# Designing a nanobody against a Nocardia DUF4288 protein

The target, a DUF4288 domain-containing protein from Nocardia (possibly just one domain): MAKSPYIAITLFKFTSDAPDHVPLYREDTTLVYAESEEEARELAEVNFRSDEGSYKNEAGDSITVTPTAIIDVTASLTSDLSEGGDLYSRHFRDFEAYSKWETLLDD

The starting nanobody, numbered sequentially rather than by an antibody scheme: QVQLVESGGGLVQAGGSLRLSCAASGSISDIKGMGWYRQAPGKQRELVATISTYDTTDYADSVKGRFTISRDNAKNTVYLQMNSLKPEDTAVYYCRHFIKSLGVLQAYWGQGTQVTVSS

The predicted pose of the binder on its target:
Amino acid sequence: MAKSPYIAITLFKFTSDAPDHVPLYREDTTLVYAESEEEARELAEVNFRSDEGSYKNEAGDSITVTPTAIIDVTASLTSDLSEGGDLYSRHFRDFEAYSKWETLLDD
Amino acid sequence: QVQLVESGGGLVQAGGSLRLSCAASGSISDIKGMGWYRQAPGKQRELVATISTYDTTDYADSVKGRFTISRDNAKNTVYLQMNSLKPEDTAVYYCRHFIKSLGVLQAYWGQGTQVTVSS
């Protein structure tokens, strides 16, 4: 079967061995070309697990990357990306919670 | 344009050994995972073994203890060492790599190599 575009949303946690560390989180949106939603989920899982590990930053702190969650894997809203279009939509009702989370609103 | 080329298949007697290789070439930026699959005539393709970029391995129950997956990062090559081969291992073996290139994640397949185990 031909490959189609899927959107995968994944969450990672970054922790440090430095004293008084506060964890940092990263949410990735990834374009996945797959023949089915099942294959797209398999690809997302492999990609998600491949980022697990540790490294040293330039300050010498040991940073641990922990795959935390696969938030969603779903077909792109637009199947032919050559002309652009909507990729992903998520609905919510609690704007107060969103405003506390979304730092770009408070510039 | 990524190409995967398998080698090392052939005919072997039961109890024998074979080593498969899969070399990746082309525009390769970020290999996320590698694996081997097999398909016997009239059956669905099945997972045999996977190896992560941190050398974490996983195996199908039917091959545990007999097959070993490994890799050589310098050569962009993954291997499957197959020991104690049984007639039920007869299949076309395919390598599959999960590659992220220019931000796009997808899987690539090799053309396959025949493994035949005679009794």
């Amino acid at each position: 079967m031909a490959k189609s575009p899927y959107i995968a949303i994944t969450l990672f946690k970054f922790t440090s061995d430095a004293p008084d560390h506060v964890p940092l989180y990263r949410e990735d949106t990834t374009l996945v070309y797959a023949e089915s939603e099942e294959e797209a989920r398999e690809l997302a899982e492999v990609n998600f697990r491949s980022d697990e590990g540790s490294y040293k930053n330039e300050a010498g702190d040991s940073i641990t990357v922990t795959p935390t969650a696969i938030i969603d894997v779903t077909a792109s809203l637009t199947s032919d990306l050559s002309e652009g279009g909507d990729l992903y939509s998520r609905h919510f009702r609690d704007f107060e919670a969103y405003s506390k989370w979304e730092t770009l609103l408070d510039d | 344009q990524v190409q995967l080329v398998e080698s090392g298949g052939g005919l072997v007697q039961a109890g024998g050994s074979l080593r498969l290789s899969c070399a990746a070439s082309g525009s390769i930026s970020d290999i996320k995972g590698m694996g081997w699959y097999r398909q016997a005539p009239g059956k669905q393709r099945e997972l045999v073994a996977t190896i992560s970029t941190y050398d974490t391995t996983d195996y199908a129950d039917s091959v545990k203890g007999r097959f070993t997956i490994s890799r050589d990062n310098a050569k962009n090559t993954v291997y499957l060492q197959m020991n104690s081969l049984k007639p039920e291992d007869t299949a076309v073996y395919y390598c599959r790599h999960f590659i992220k290139s220019l931000g796009v994640l997808q899987a690539y397949w090799g053309q396959g190599t025949q493994v035949t185990v005679s009794s």

All structures and binding effects here are predicted by computer, not measured in a laboratory.

Step 1. Do R96Y, F98L and V104I together do anything to binding? Yes, they are predicted to weaken it. In the binder's CDR3, Y96 loses arginine's salt bridges to the target's E39 and E42, L98 trades packing on E42 for N47, and I104 adds L31 to its contact with Y33. Three hydrogen bonds vanish elsewhere. The lost charge pairing probably contributes, and the starting design remains the baseline.

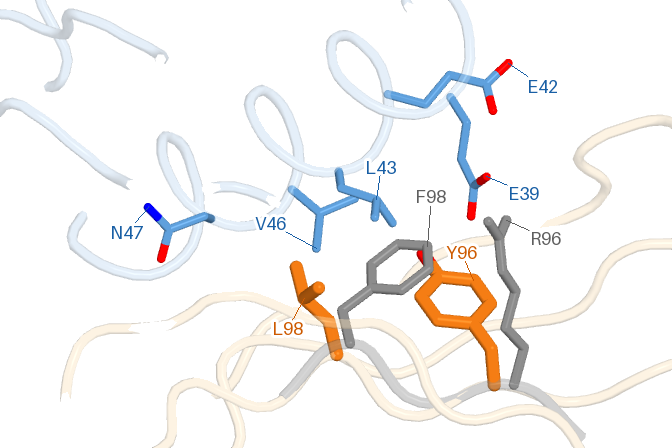
F98L and R96Y near target E39, E42, L43, V46 and N47, with old side chains gray, new ones orange and target residues blue. The close-ups each come from a single predicted structure, whose polar contacts are dashed; the text counts only contacts that most of the models share.

Step 2. Will the target be bound less tightly after Y54D, R96Y and Q106V? Yes, far less tightly in the prediction, with no reliable pose. The edits remove R96's salt bridges and the glutamine that hydrogen-bonds to target K3. They also put a negative charge in CDR2 near the target's acidic D51 and E52, which may repel it.

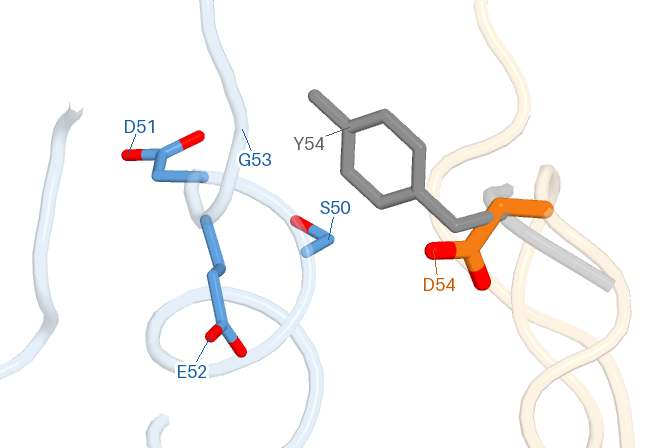
Y54D beside target S50, D51, E52 and G53.

Step 3. True or false: G33S with V104K changes binding very little. False; predicted binding deteriorates sharply, and the binder's placement becomes uncertain. In CDR1, G33 only grazes target V46, while V104 rests on target Y33, where a charge may be unwelcome.

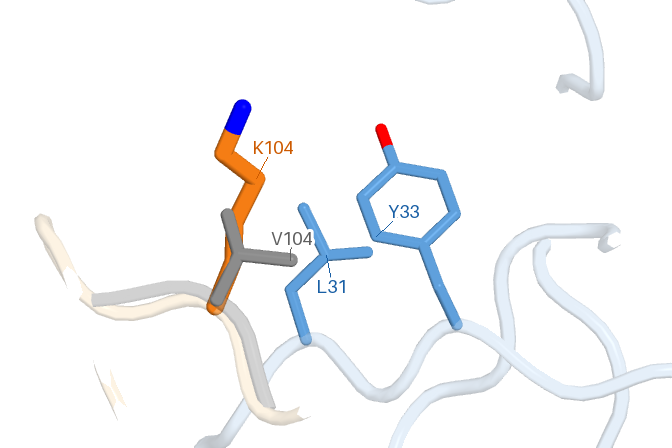
V104K beside target L31 and Y33.

Step 4. Does combining F98V, K100Y and Q106W affect binding? Yes, the model has it weakening. The smaller V98 keeps the target's L43 and V46 but loses E42. Y100 makes no lasting contact where lysine made faint ones, and W106 lies against target K3 and Y33 without glutamine's hydrogen bond. New contacts from binder T53 and A107 apparently fail to compensate.

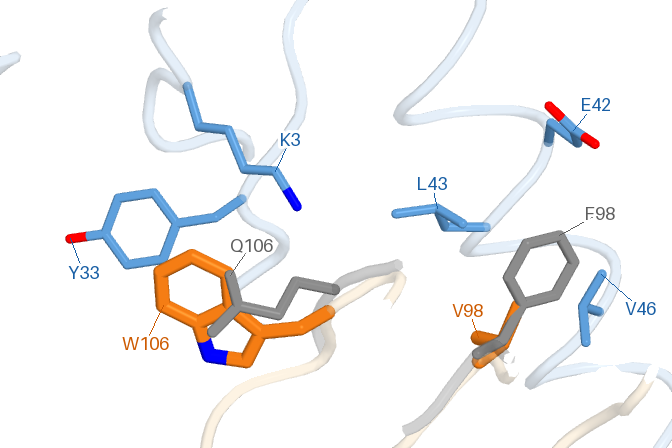
F98V and Q106W with target K3, Y33, E42, L43 and V46.

Step 5. Will T53S and A107L loosen the hold on the target? Yes, greatly, according to the prediction, which finds no dependable pose. Binder T53 only brushes target S50, and A107 bonds to target K3 through its backbone. Leucine may crowd that spot, but the two edits cannot be separated.

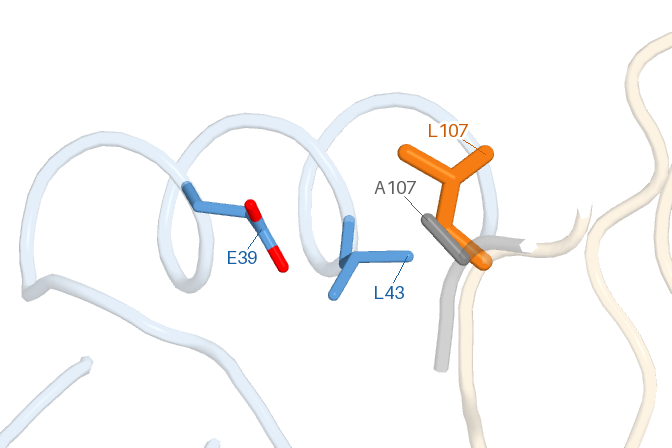
A107L near target E39 and L43.

Step 6. True or false: Y54K with S101N leaves binding much as it is. False; predicted binding improves, and both edits enter the baseline. K54 keeps tyrosine's hydrogen bond to the backbone of target E52 but loses its packing, while binder position 101 has no stable contact before or after. The contacts do not explain the gain, though lysine may suit the acidic surroundings.

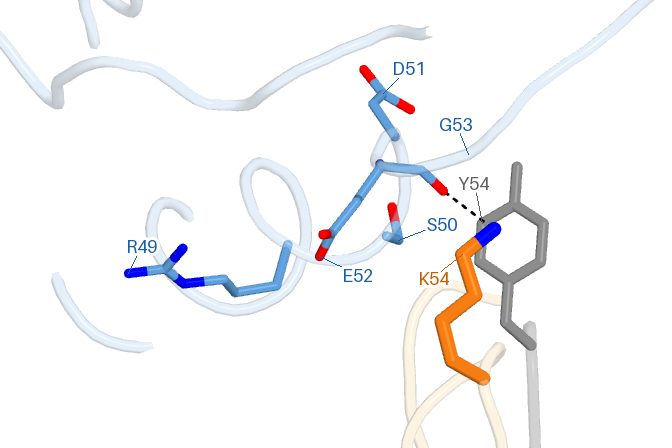
Y54K beside target R49, S50, D51, E52 and G53.

Step 7. Does K32H do anything to binding? Yes, it weakens predicted binding greatly. This CDR1 position still hydrogen-bonds to the target's N47 and S50, but its salt bridge to D51 disappears. Histidine is shorter and mostly uncharged, which suggests that the positive charge matters.

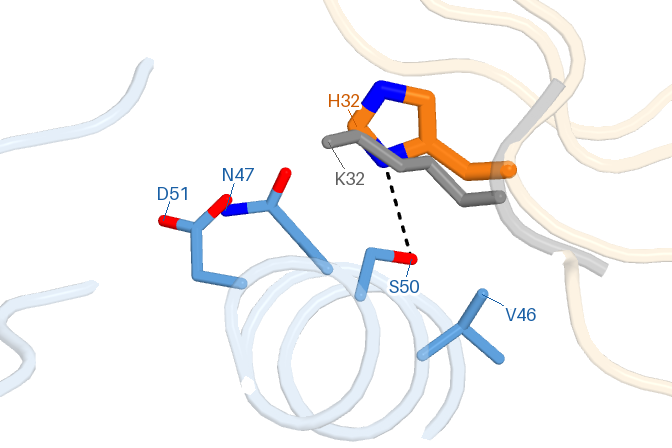
K32H with target V46, N47, S50 and D51.

Step 8. Will the target be held less tightly after L105S? Yes, far less tightly, the model says, and it cannot place the binder with confidence. In CDR3, L105 pairs its backbone with the target strand at L31 and Y33 and packs against V32, L43 and N47. Small, polar serine probably cannot support that arrangement.

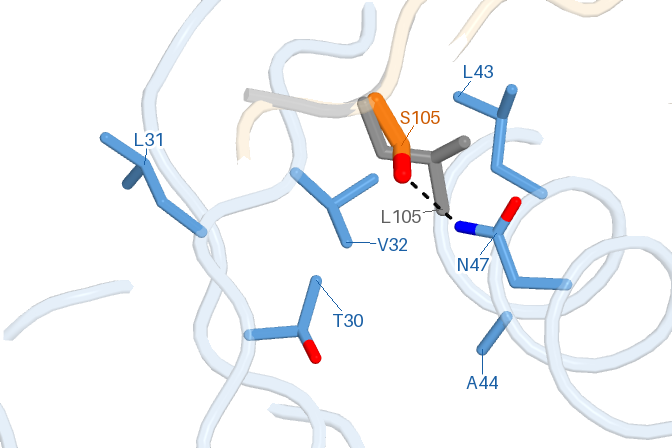
L105S among target T30, L31, V32, L43, A44 and N47.

Step 9. True or false: R96K, F98D and L105A together make little difference. False; computed binding falls steeply, with no trustworthy pose. Lysine keeps the charge at 96, but aspartate replaces a ring lying on the target's E42, L43 and V46, and alanine strips most of L105's side chain. Either hydrophobic loss could be responsible.

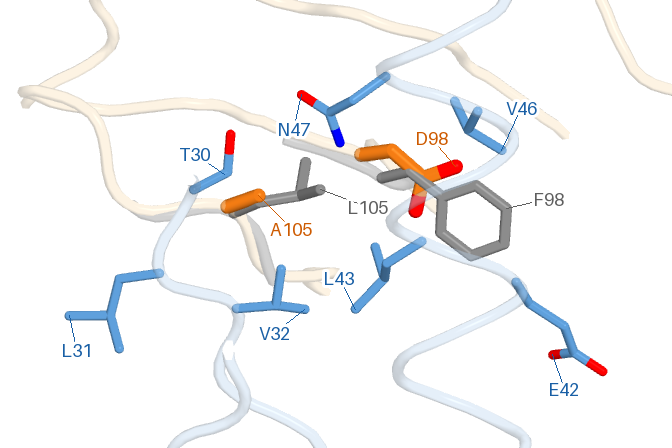
L105A and F98D with target T30, L31, V32, E42, L43, V46 and N47.

Step 10. Does G33R change binding at all? Yes, it is predicted to strengthen it, and it joins the baseline. Where glycine hardly reaches the target helix, arginine packs against V46 and forms a salt bridge with E42. Its long stem and charged tip seem to suit these neighboring nonpolar and acidic residues.

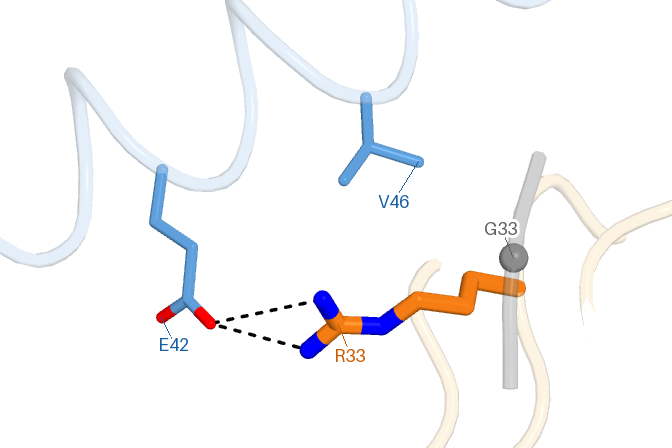
G33R with target E42 and V46.

Step 11. Will R96K, K100T and Q106Y leave the target bound less tightly? Yes, less tightly in the model. K96 bridges to target E39 alone, whereas arginine's broader tip also reaches E42. T100 only skims target N47, and Y106 stays on Y33 but drops the hydrogen bond to K3. Binder K54 also loses a bond to the backbone of target S50. These losses seem to outweigh new contacts from L105 and A107.

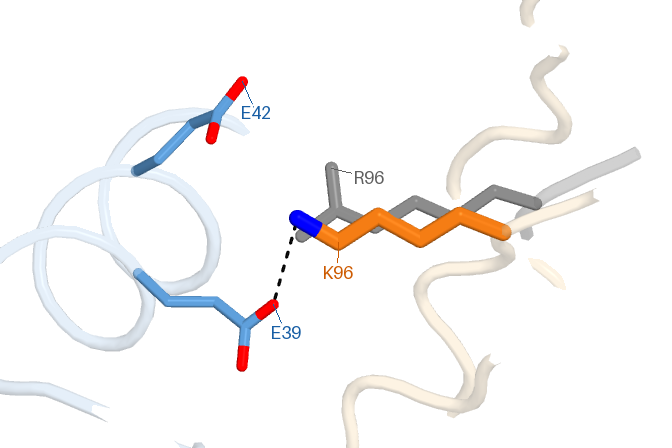
R96K with target E39 and E42.

Step 12. True or false: V104K by itself changes binding very little. False; predicted binding deteriorates badly. Lysine lies on the target's L31 and Y33 just as valine does in the baseline, but binder Q106 loses its hydrogen bond to target K3. The contacts explain little of so large a drop, though a charge on this nonpolar patch may be costly.

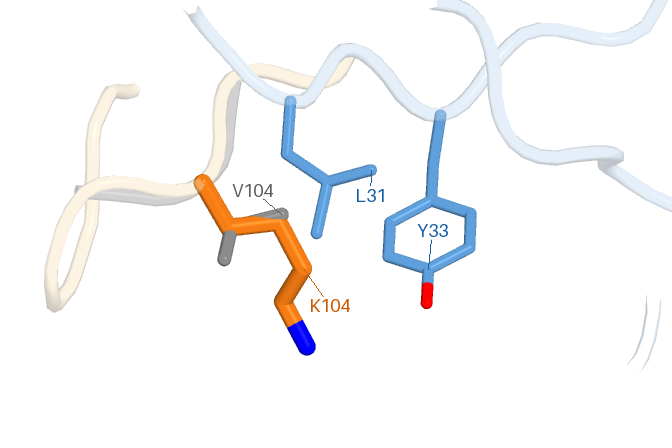
V104K against target L31 and Y33.

Step 13. Does T53N do anything to binding? Not really, it is predicted to be neutral, so the baseline stands. This CDR2 position goes from no persistent contact to a faint touch on target S50, probably too little to matter.

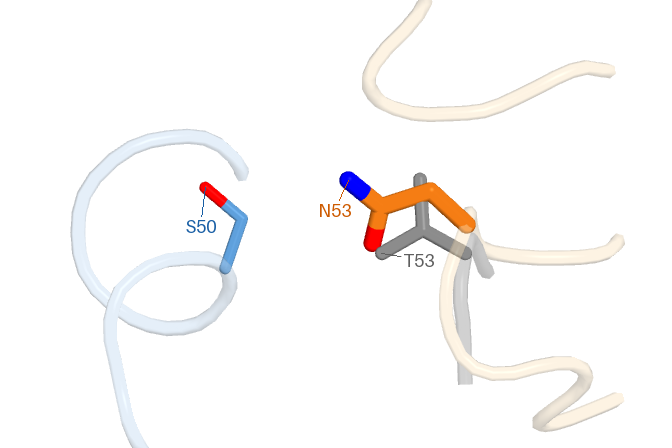
T53N near target S50.

Step 14. Will binding be looser after K54R, G103Y and A107L? Yes, it is expected to be much looser, and no reliable pose emerges. All three add bulk: where K54 bonds to the backbone of target S50 and E52, where G103 grazes T30 and L31, and where A107 bonds to K3. A107L recurs from step 5, making it a suspect, but it is not tested alone.

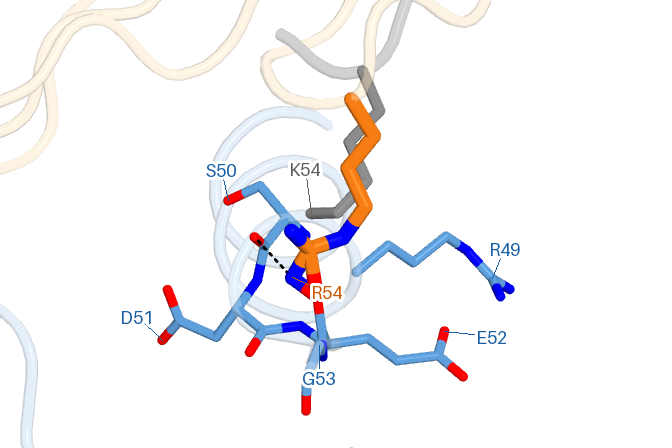
K54R beside target R49, S50, D51, E52 and G53.

Step 15. True or false: K54Y, F98Y and Q106V barely alter binding. False; modelled binding worsens greatly, and the pose is uncertain. The edits undo the lysine from step 6, add a hydroxyl near the target's nonpolar L43 and V46, and remove the side chain that bonds to K3. Any of these might contribute.

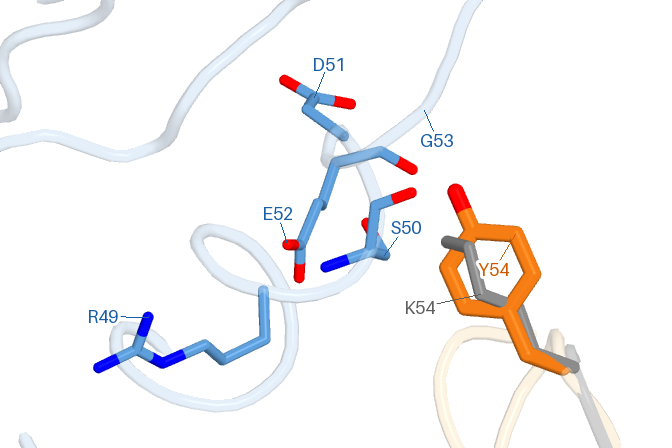
K54Y, with the variant laid onto the earlier design's pose, beside target R49, S50, D51, E52 and G53.

Step 16. Do R33Y, F98M and A107Y have any effect on binding? Yes, they weaken it greatly in the prediction. The binder's new Y33 keeps target V46 but loses the E42 salt bridge, and M98 also lets go of E42. Y107 gains packing on target E39, E42 and L43 and a hydrogen bond to E42, yet R96 loses its bridge to E39 and K54 its bond to S50. The extra packing seems a poor exchange for charge pairs.

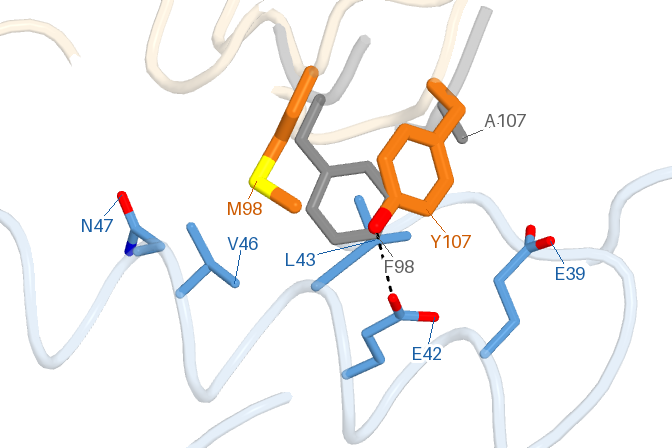
A107Y and F98M with target E39, E42, L43, V46 and N47.

Step 17. Will the target be bound less tightly after R33A? Yes, predicted binding is weaker. Alanine scarcely reaches target V46 and cannot pair with E42, which supports the reading of step 10.

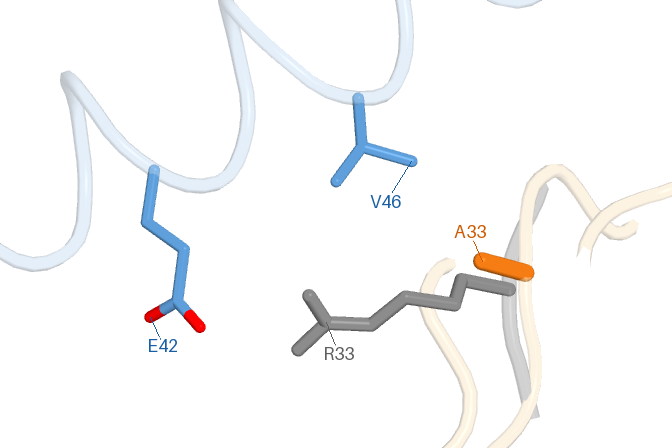
R33A with target E42 and V46.

Step 18. True or false: K32R, F98I and L105V change binding very little. False; predicted binding improves, and all three are kept. R32 exchanges hydrogen bonds to the target's N47 and S50 for packing on S50 and a salt bridge to D51. I98 holds L43 and V46 but loses E42. V105 retains the strand pairing and N47 while giving up V32 and L43, and binder A107 now rests on L43. The salt bridge may help, but no single edit can take the credit.

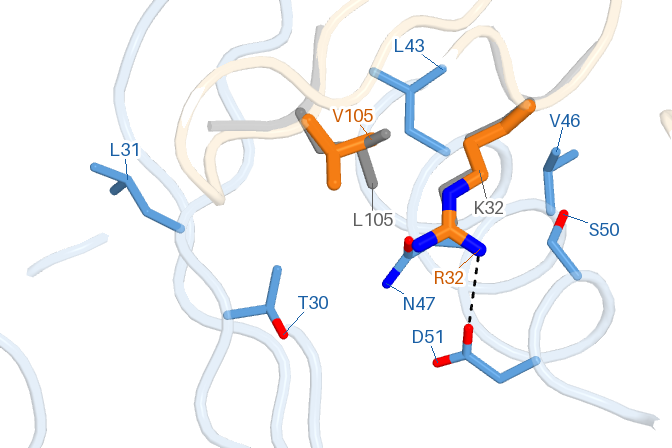
L105V and K32R with target T30, L31, L43, V46, N47, S50 and D51.

The best design carries K32R, G33R, Y54K, F98I, S101N and L105V. It has a confidently modelled interface and is predicted to bind far better than the starting nanobody.

Its sequence: QVQLVESGGGLVQAGGSLRLSCAASGSISDIRRMGWYRQAPGKQRELVATISTKDTTDYADSVKGRFTISRDNAKNTVYLQMNSLKPEDTAVYYCRHIIKNLGVVQAYWGQGTQVTVSS

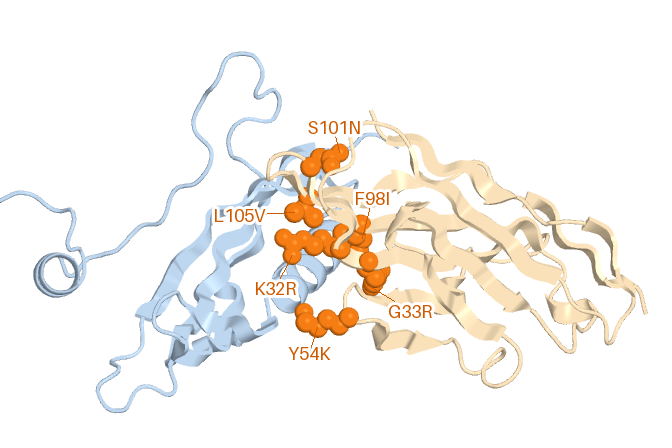
The final complex, with the target pale blue, the binder pale orange and side chains that differ from the start as orange spheres.

The predictions favor positive charges along the target's acidic helix: lysine or arginine at binder position 32 for D51, arginine at 33 for E42, and arginine at 96 for E39 and E42. Lysine at 54, bonded to the backbone of target E52, accompanies them.

They also favor a hydrophobic CDR3 that pairs with the target strand: isoleucine or phenylalanine at binder position 98 over L43 and V46, valine at 104 on L31 and Y33, and valine or leucine at 105. Binder Q106 and a small A107 hold target K3.

The clearest things to avoid, each predicted to be harmful alone, are histidine at binder position 32, alanine at 33, lysine at 104 and serine at 105. Replacing R96 or Q106, or enlarging A107, also fares poorly in the predictions, though only in combination with other edits.